# Side-chain changes in a minibinder designed against SpoIIAA-like

The starting design was a helical minibinder of 81 residues, modelled against the SpoIIAA-like protein of Pontibacter akesuensis.

Target sequence: MIIYHNSIITLDYNPATDILSVALPDMQAHSISEVEHCLDIIAEHIVSYDVKKLLLDSSKAVVEVGDEAYRSLILQFSRQLMKTRLQKVARIATPVASQEHRANLVAEEVHQLNPAVAYENFTGRAAALDWLLL

Starting binder sequence: GDEQAEREVEEFGAKAKSPAGRRKLMALLQWMLERASPPVREKIEAHLKKLGKPPSEEDRREAVRFLVERGMSDPLRRLFQ

Folding the sequences together gives this model.
């Protein structure tokens, strides 16, 4: 069910599985403030619904920001999620190998900050959903 | 069995007292409403109306019992884990 929608993101919550799903927006130098706002909205809904499982779909996101801007966005989001009862995060990868390498390095840093949250990266939605239900 | 169902009604009814717990219970009912036949929709809407006001303990228990009777014990357990 759609619990939030704007021109950039849609939050789809399945209360039968306790999975919040969102397609991540494009991350471009001119849109950093909009991306930050979208990530804040996601974190706010995780708190208000006490969501334990998150699916982040990056598969169609165009990521054209510098390494430090990318790292800062993800670390800020991670700090917000540390204040939640989130247990598992599944990410659907972009098709761009250089972005996946950068994403993996940042994900390792995130895991060191919040090791209680299980994190896995996937190439497809079905495998990600199956893993979240384990 | 009947005893397991009543333990679940007690447990999830109590957990649904918090604002987040009430929101989760209402979300599961709304999810069912979108998939329900017309007679079942009316029953779900009645539960949602009671939960939208400050619900009594009995209101929460009745809503949870309705969900358990319709095979939603596993969803409830995931929500209130």
């Amino acid at each position: 069910m759609i619990i939030y929608h704007n021109s950039i993101i849609t939050l789809d919550y399945n209360p039968a599985t306790d999975i919040l799903s969102v397609a991540l927006p494009d991350m471009q130098a001119h849109s950093i403030s909009e991306v930050e706002h979208c990530l804040d909205i996601i974190a706010e809904h995780i708190v208000s619904y006490d969501v334990k499982k998150l699916l982040l779909d990056s598969s169609k996101a165009v990521v054209e920001v510098g390494d430090e801007a990318y790292r800062s966005l993800i670390l800020q989001f991670s700090r917000q999620l540390m204040k939640t009862r989130l247990q598992k995060v599944a990410r659907i990868a972009t098709p761009v190998a250089s972005q996946e390498h950068r994403a993996n390095l940042v994900a390792e840093e995130v895991h060191q900050l919040n090791p209680a949250v299980a994190y896995e990266n996937f190439t497809g939605r079905a495998a990600a959903l199956d893993w979240l239900l384990l | 069995g009947d005893e397991q169902a009543e333990r679940e009604v007690e447990e999830f009814g109590a957990k649904a007292k918090s604002p987040a717990g009430r929101r989760k219970l209402m979300a599961l009912l709304q999810w069912m409403l979108e998939r329900a036949s017309p007679p079942v929709r009316e029953k779900i809407e009645a539960h949602l109306k009671k939960l939208g006001k400050p619900p009594s303990e009995e209101d929460r228990r009745e809503a949870v019992r309705f969900l358990v009777e319709r095979g939603m014990s596993d969803p409830l357990r995931r929500l209130f884990q």

The binder sat on the target mainly through helices 2 and 5. From helix 2, Arg23 and Lys24 met the target's Ser48 to Asp50, while Ala27, Leu28, Gln30 and Trp31 covered a surface formed by its Met1, Pro15 and Ala16. From helix 5, Pro75, Arg78 and Leu79 lay along target residues Pro15 to Asp18 and reached Lys52. The binder's terminal Gln81 hydrogen-bonded through its backbone to target Arg85.

All structures and outcomes were computed, with nothing measured in a laboratory. Each mutant was built from, and compared with, the best design at that point, termed the parent.

## 1. p.Ala27Val + p.Gln30Phe

The p.Ala27Val + p.Gln30Phe mutation was predicted to compromise affinity severely. In the parent, Ala27 rested against target Met1 and Pro15, and Gln30 against Met1. The mutant had no reliable placement on the target. A branched valine or an aromatic ring may have crowded this surface, although their effects could not be separated.

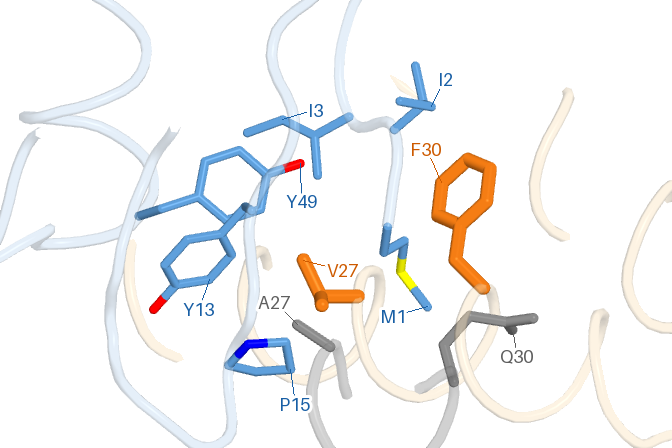
Binder changes p.Ala27Val + p.Gln30Phe near target Met1, Tyr13 and Pro15, with old side chains in gray, new ones in orange and target residues in blue. Only one of the repeated predictions is pictured each time, with dashes for its possible hydrogen bonds; the text counts only contacts that most of the models share.

## 2. p.Ala20Val + p.Gln30Phe

With p.Ala20Val + p.Gln30Phe, predicted binding came out far weaker than for the parent. Ala20, in helix 2, had only grazed target Ser48 and Asp50, and the binding mode now became uncertain. Sharing Phe30 with the previous mutant cast suspicion on that ring beside target Met1, but it was never tested alone.

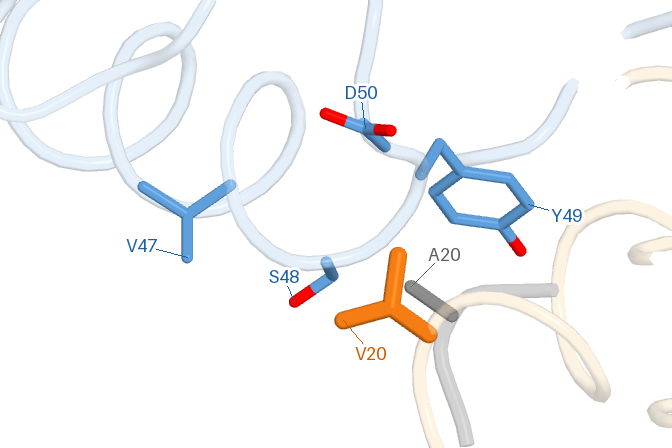
The p.Ala20Val change beside target Val47, Ser48, Tyr49 and Asp50.

## 3. p.Arg23Ile + p.Arg78Lys

Against p.Arg23Ile + p.Arg78Lys, the parent was expected to be much the better binder. Arg23 had hydrogen-bonded to the backbone of target Ser48 and lain against Ser48 and Tyr49; Arg78 had bonded to the backbone of target Ala16 and leaned on Thr17. No dependable complex emerged. Isoleucine lacks a side-chain donor, and lysine keeps the charge without arginine's reach, so either change could have been responsible.

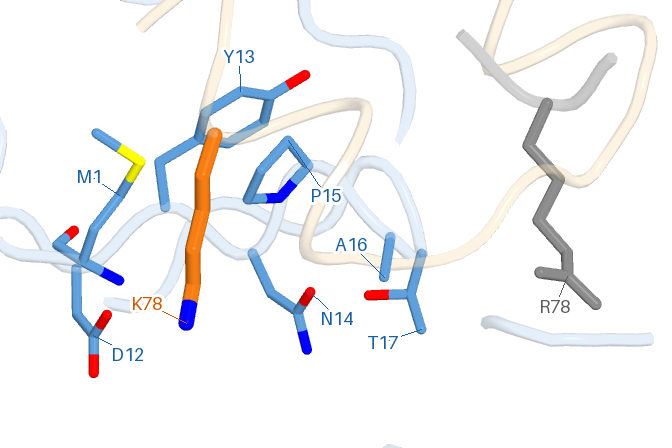
The p.Arg78Lys change, superimposed on the parent's pose, near target Asn14, Pro15, Ala16 and Thr17.

## 4. p.Arg78Trp + p.Leu79Arg

The p.Arg78Trp + p.Leu79Arg mutation sharply reduced predicted affinity. Leu79 had lain against target Pro15 and Asp18, with its backbone bonded to Lys52. The mutant could not be docked with confidence. Tryptophan may have failed to replace the Arg78 bond to target Ala16, or Arg79 may have brought unwelcome length and charge near target Lys52 and Lys53.

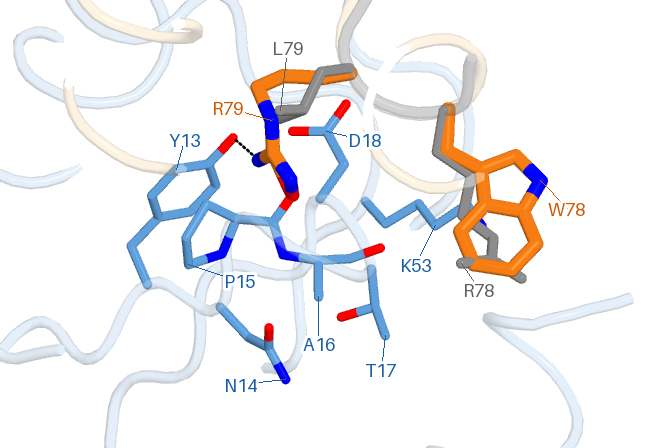
The p.Arg78Trp + p.Leu79Arg changes beside target Pro15, Ala16, Thr17, Asp18 and Lys53.

## 5. p.Leu28Met

With p.Leu28Met, modelled binding came out weaker than for the parent. Methionine kept leucine's contact with target Pro15 and extended to Ala16, while binder Ala27 also reached target Tyr13. These added contacts did not explain the loss. Possibly the flexible methionine fitted against the proline ring less snugly than branched leucine.

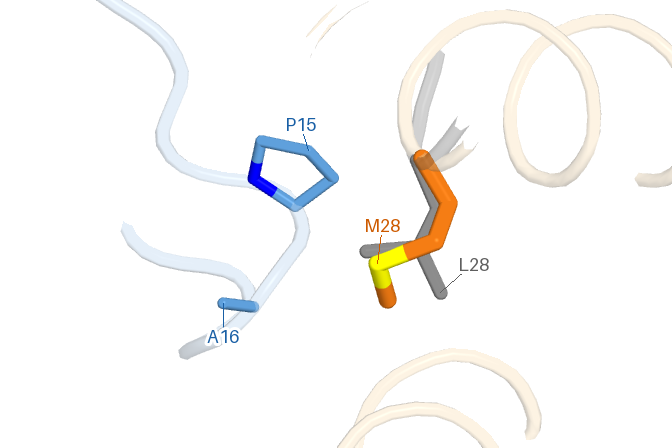
The p.Leu28Met change beside target Pro15 and Ala16.

## 6. p.Arg23Val

Compared with p.Arg23Val, the parent was predicted to bind far better. This single change left the binder without a credible position. Valine cannot donate a side-chain hydrogen bond to the backbone of target Ser48 and is probably too short to lie along Tyr49, which suggested that Arg23 anchored this end of helix 2.

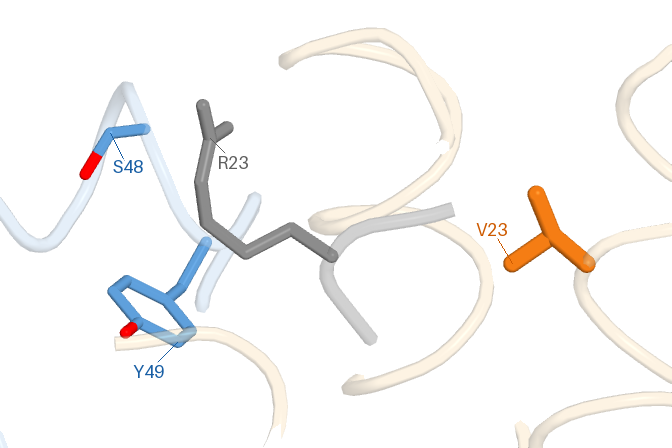
The p.Arg23Val change, superimposed on the parent's pose, beside target Ser48 and Tyr49.

## 7. p.Leu79Lys

The p.Leu79Lys mutation was computed to compromise affinity heavily. Lysine held none of leucine's contacts steadily, and the binder shifted. Pro75 and Arg78 lost their hold on target Ala16, and Gln81 its bond to target Arg85. A long, positive side chain apparently suited the space beside target Pro15 and Lys52 poorly, despite the nearby Asp18.

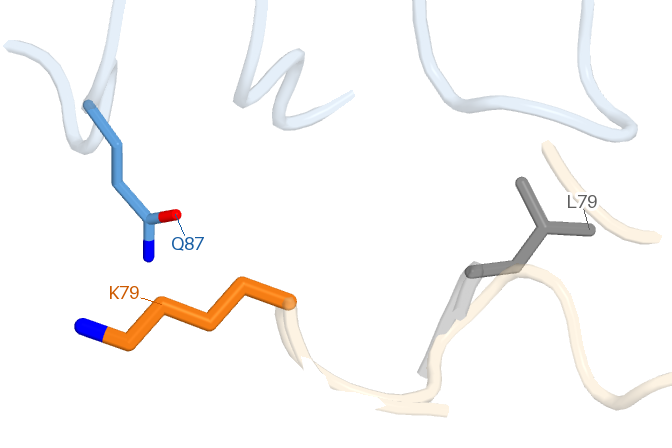
The p.Leu79Lys change near target Gln87, with the parent binder superimposed on the mutant's pose.

## 8. p.Leu79Tyr

With p.Leu79Tyr, predicted binding came out much weaker than for the parent. No trustworthy arrangement replaced the one in which leucine met target Pro15 and Asp18. Since tyrosine is uncharged, charge alone could not account for the losses at this position; limited room seemed a likelier common cause.

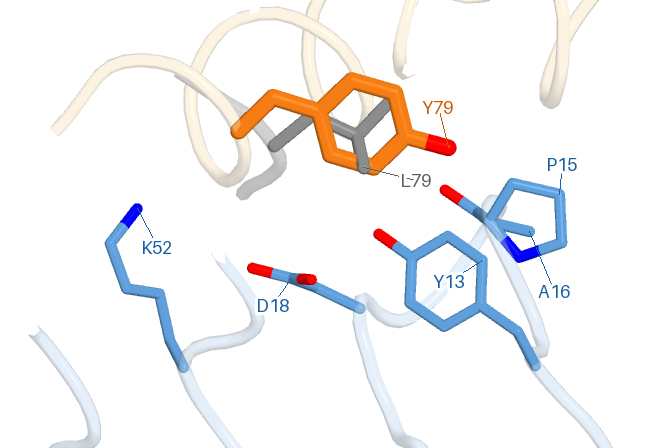
The p.Leu79Tyr change among target Tyr13, Pro15, Asp18 and Lys52.

## 9. p.Arg23Val + p.Ala27Gln

Set against p.Arg23Val + p.Ala27Gln, the parent was expected to remain the better binder by a wide margin. The mutant's placement was again unresolved. Val23 alone had already had this effect, so the result showed only that a longer, polar residue at position 27, facing target Met1 and Pro15, did not compensate.

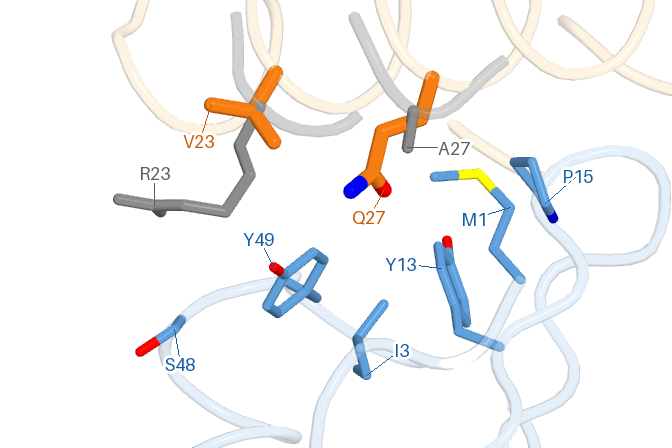
The p.Arg23Val + p.Ala27Gln changes near target Met1, Pro15, Ser48 and Tyr49.

## 10. p.Arg23Ser

The p.Arg23Ser mutation greatly lowered predicted affinity. Serine merely brushed target Tyr49, and the hydrogen bond to the Ser48 backbone disappeared. Together with the valine and isoleucine mutants, this implied that neither a short polar group nor a branched hydrocarbon could replace arginine's long arm and hydrogen-bonding tip.

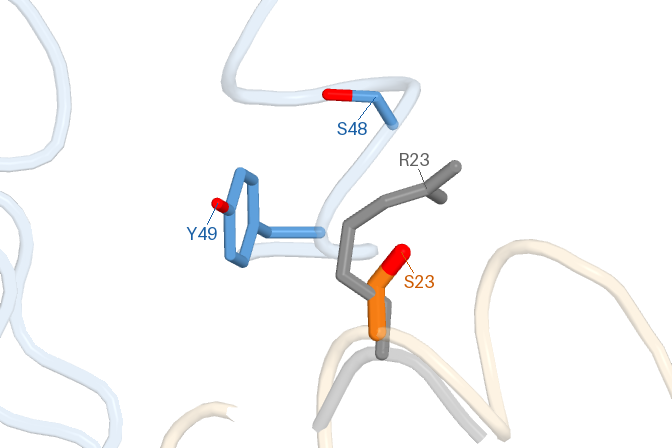
The p.Arg23Ser change beside target Ser48 and Tyr49.

## 11. p.Leu79Ala

With p.Leu79Ala, modelled binding came out stronger than for the parent. Alanine gave up the packing against target Pro15 and Asp18 but kept the backbone hydrogen bond to Lys52. Given the losses with lysine, tyrosine and the paired arginine, even leucine may have been too large, and a methyl group perhaps let helix 5 settle more comfortably. This mutant became the parent.

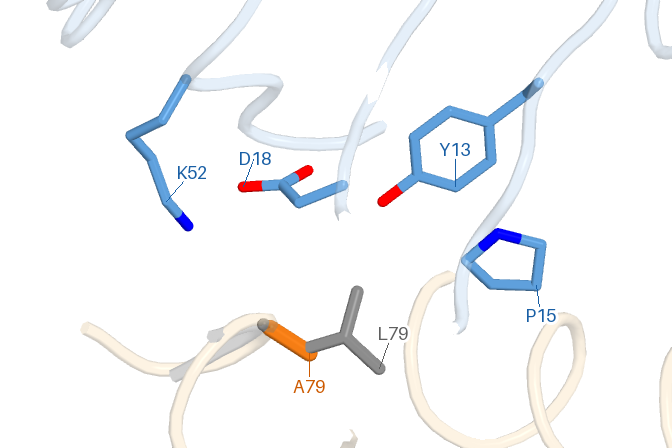
The p.Leu79Ala change among target Tyr13, Pro15, Asp18 and Lys52.

## 12. p.Gln81Asp

The p.Gln81Asp mutant was predicted to roughly match the new parent as a binder. Aspartate retained the bond to target Arg85, as befitted a contact made through the binder's backbone, and Arg78 regained a backbone bond to target Lys52. The added negative charge brought no evident benefit among these basic residues, and Gln81 was kept.

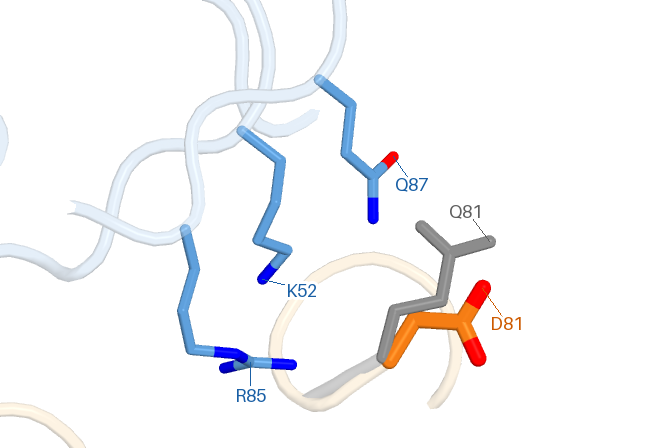
The p.Gln81Asp change near target Lys52, Arg85 and Gln87.

## 13. p.Ala5Thr

The p.Ala5Thr mutation was expected to spare affinity. Neither residue made lasting contact with the target from this position in helix 1. Threonine generally favors helices less than alanine does, but it appeared to be tolerated here. The parent was retained.

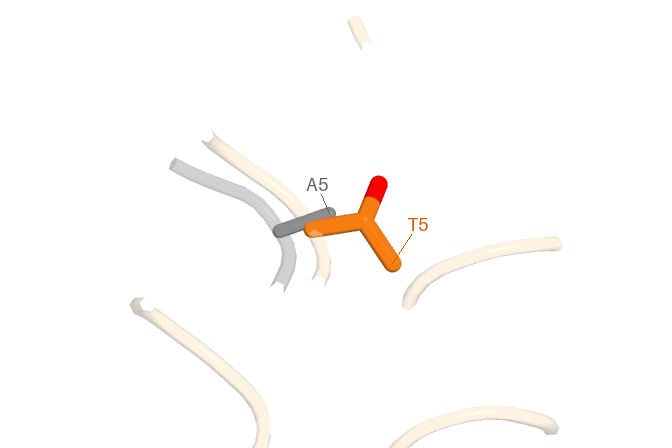
The p.Ala5Thr change, with no target residue close enough to be drawn.

## 14. p.Phe12Tyr + p.Met72Tyr

With p.Phe12Tyr + p.Met72Tyr, predicted binding came out stronger than for the parent. Neither position, in helices 1 and 5 respectively, touched the target consistently before or after. Elsewhere, Trp31 gained contact with target Asn14, and Ala27 lost contact with target Met1. The tyrosines may have adjusted the binder's internal packing and thereby its binding face, but neither could be credited individually. Both were carried forward alongside Ala79.

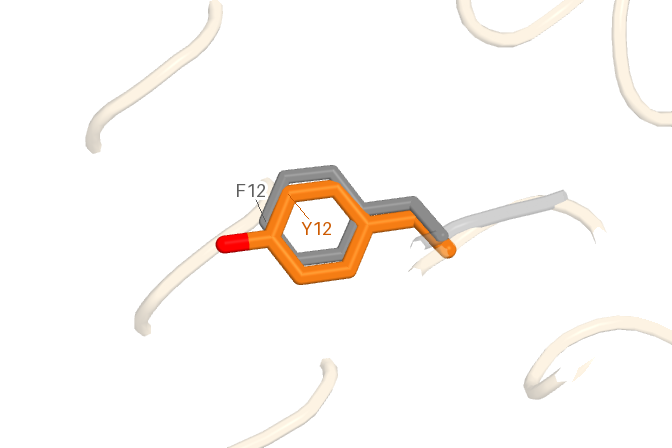
The p.Phe12Tyr change, with no target residue near enough to be shown.

## 15. p.Gln81Asp

On the tyrosine-bearing parent, p.Gln81Asp was predicted to bind about as well as that parent. Here Gln81 hydrogen-bonded to target Gln87 as well as to Arg85, whereas aspartate only skimmed those residues and Lys52. Losing the bonds at no clear cost suggested that the terminus contributed little. The change was not adopted.

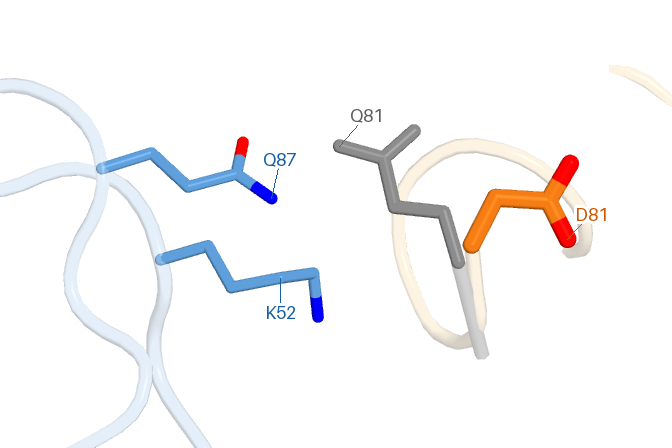
The p.Gln81Asp change near target Lys52 and Gln87.

## 16. p.Arg70Gln

The p.Arg70Gln mutation left computed affinity essentially unchanged. This helix 4 position had no persistent target contact with either side chain, so its positive charge seemed dispensable. The parent kept Arg70.

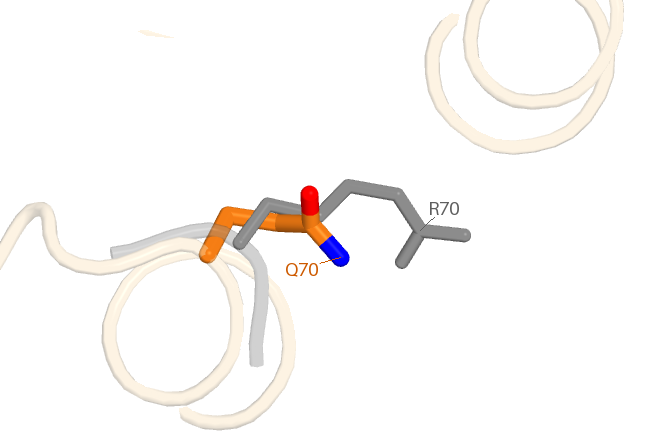
The p.Arg70Gln change, with no target residue within drawing range.

## 17. p.Arg22His

With p.Arg22His, modelled binding came out about equal to the parent's. Although adjacent to Arg23 in helix 2, neither arginine nor histidine engaged the target steadily. Ala27 recovered its contact with target Met1 while Lys24 lost its packing on target Tyr49, with no clear net effect. Arg22 was retained.

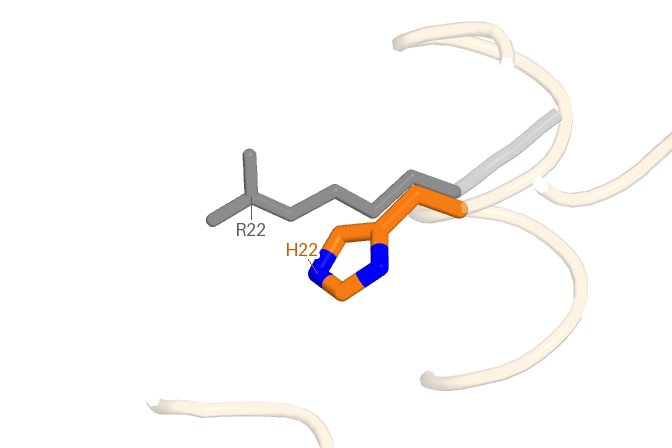
The p.Arg22His change, with no target residue close enough to appear.

## 18. p.Glu8Met

Against p.Glu8Met, the parent was predicted to be by far the better binder. Neither side chain at this helix 1 position made stable target contact, so the interface offered no explanation. Replacing a charged glutamate with hydrophobic methionine may have disturbed interactions within the binder. The change was discarded.

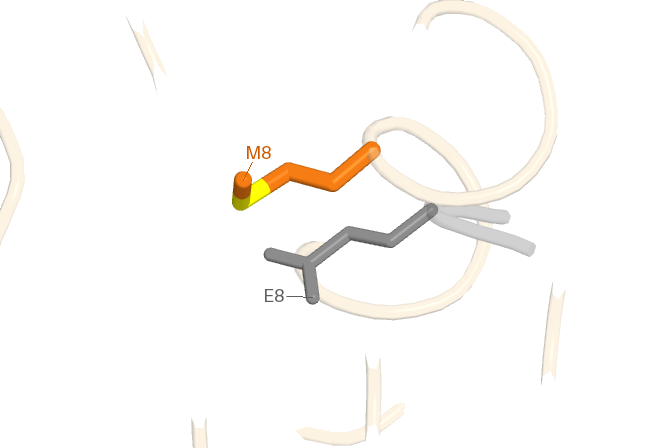
The p.Glu8Met change, with no target residue nearby to be drawn.

## The final design and the target's preferences

The best design was mutant 14, carrying p.Phe12Tyr + p.Met72Tyr + p.Leu79Ala. It was predicted to bind better than the starting design, and its interface was modelled with confidence.

Final binder sequence: GDEQAEREVEEYGAKAKSPAGRRKLMALLQWMLERASPPVREKIEAHLKKLGKPPSEEDRREAVRFLVERGYSDPLRRAFQ

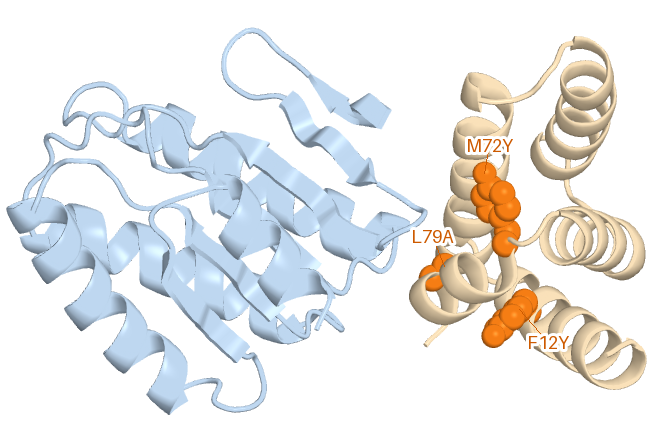
The final complex, with the target in pale blue, the binder in pale orange and side chains differing from the start as orange spheres.

The predictions favored a long hydrogen-bond donor, arginine, at binder position 23, reaching the backbone of target Ser48 and lying along Tyr49. Lys24, never varied, complemented it in the final model with a salt bridge to target Asp18 and hydrogen bonds to Tyr13 and the backbone of Tyr49 and Asp50.

The target surface formed by Met1 and Asn14 to Thr17 was covered by Ala27, Leu28, Gln30, Trp31 and Pro75, with Arg78 bonding to the Ala16 backbone. Nonpolar packing dominated around target Pro15, where leucine was preferred to methionine at position 28. Positions 27, 30 and 78 were changed only in pairs, so keeping them was prudent rather than demonstrably necessary.

At position 79 the predictions favored a small side chain, with the backbone bonded to target Lys52. They also favored the tyrosine pair at positions 12 and 72, behind the interface, and tolerated the changes tried at 5, 22, 70 and 81. They argued against shortening Arg23, placing long or bulky residues at 79, and exchanging Glu8 for methionine.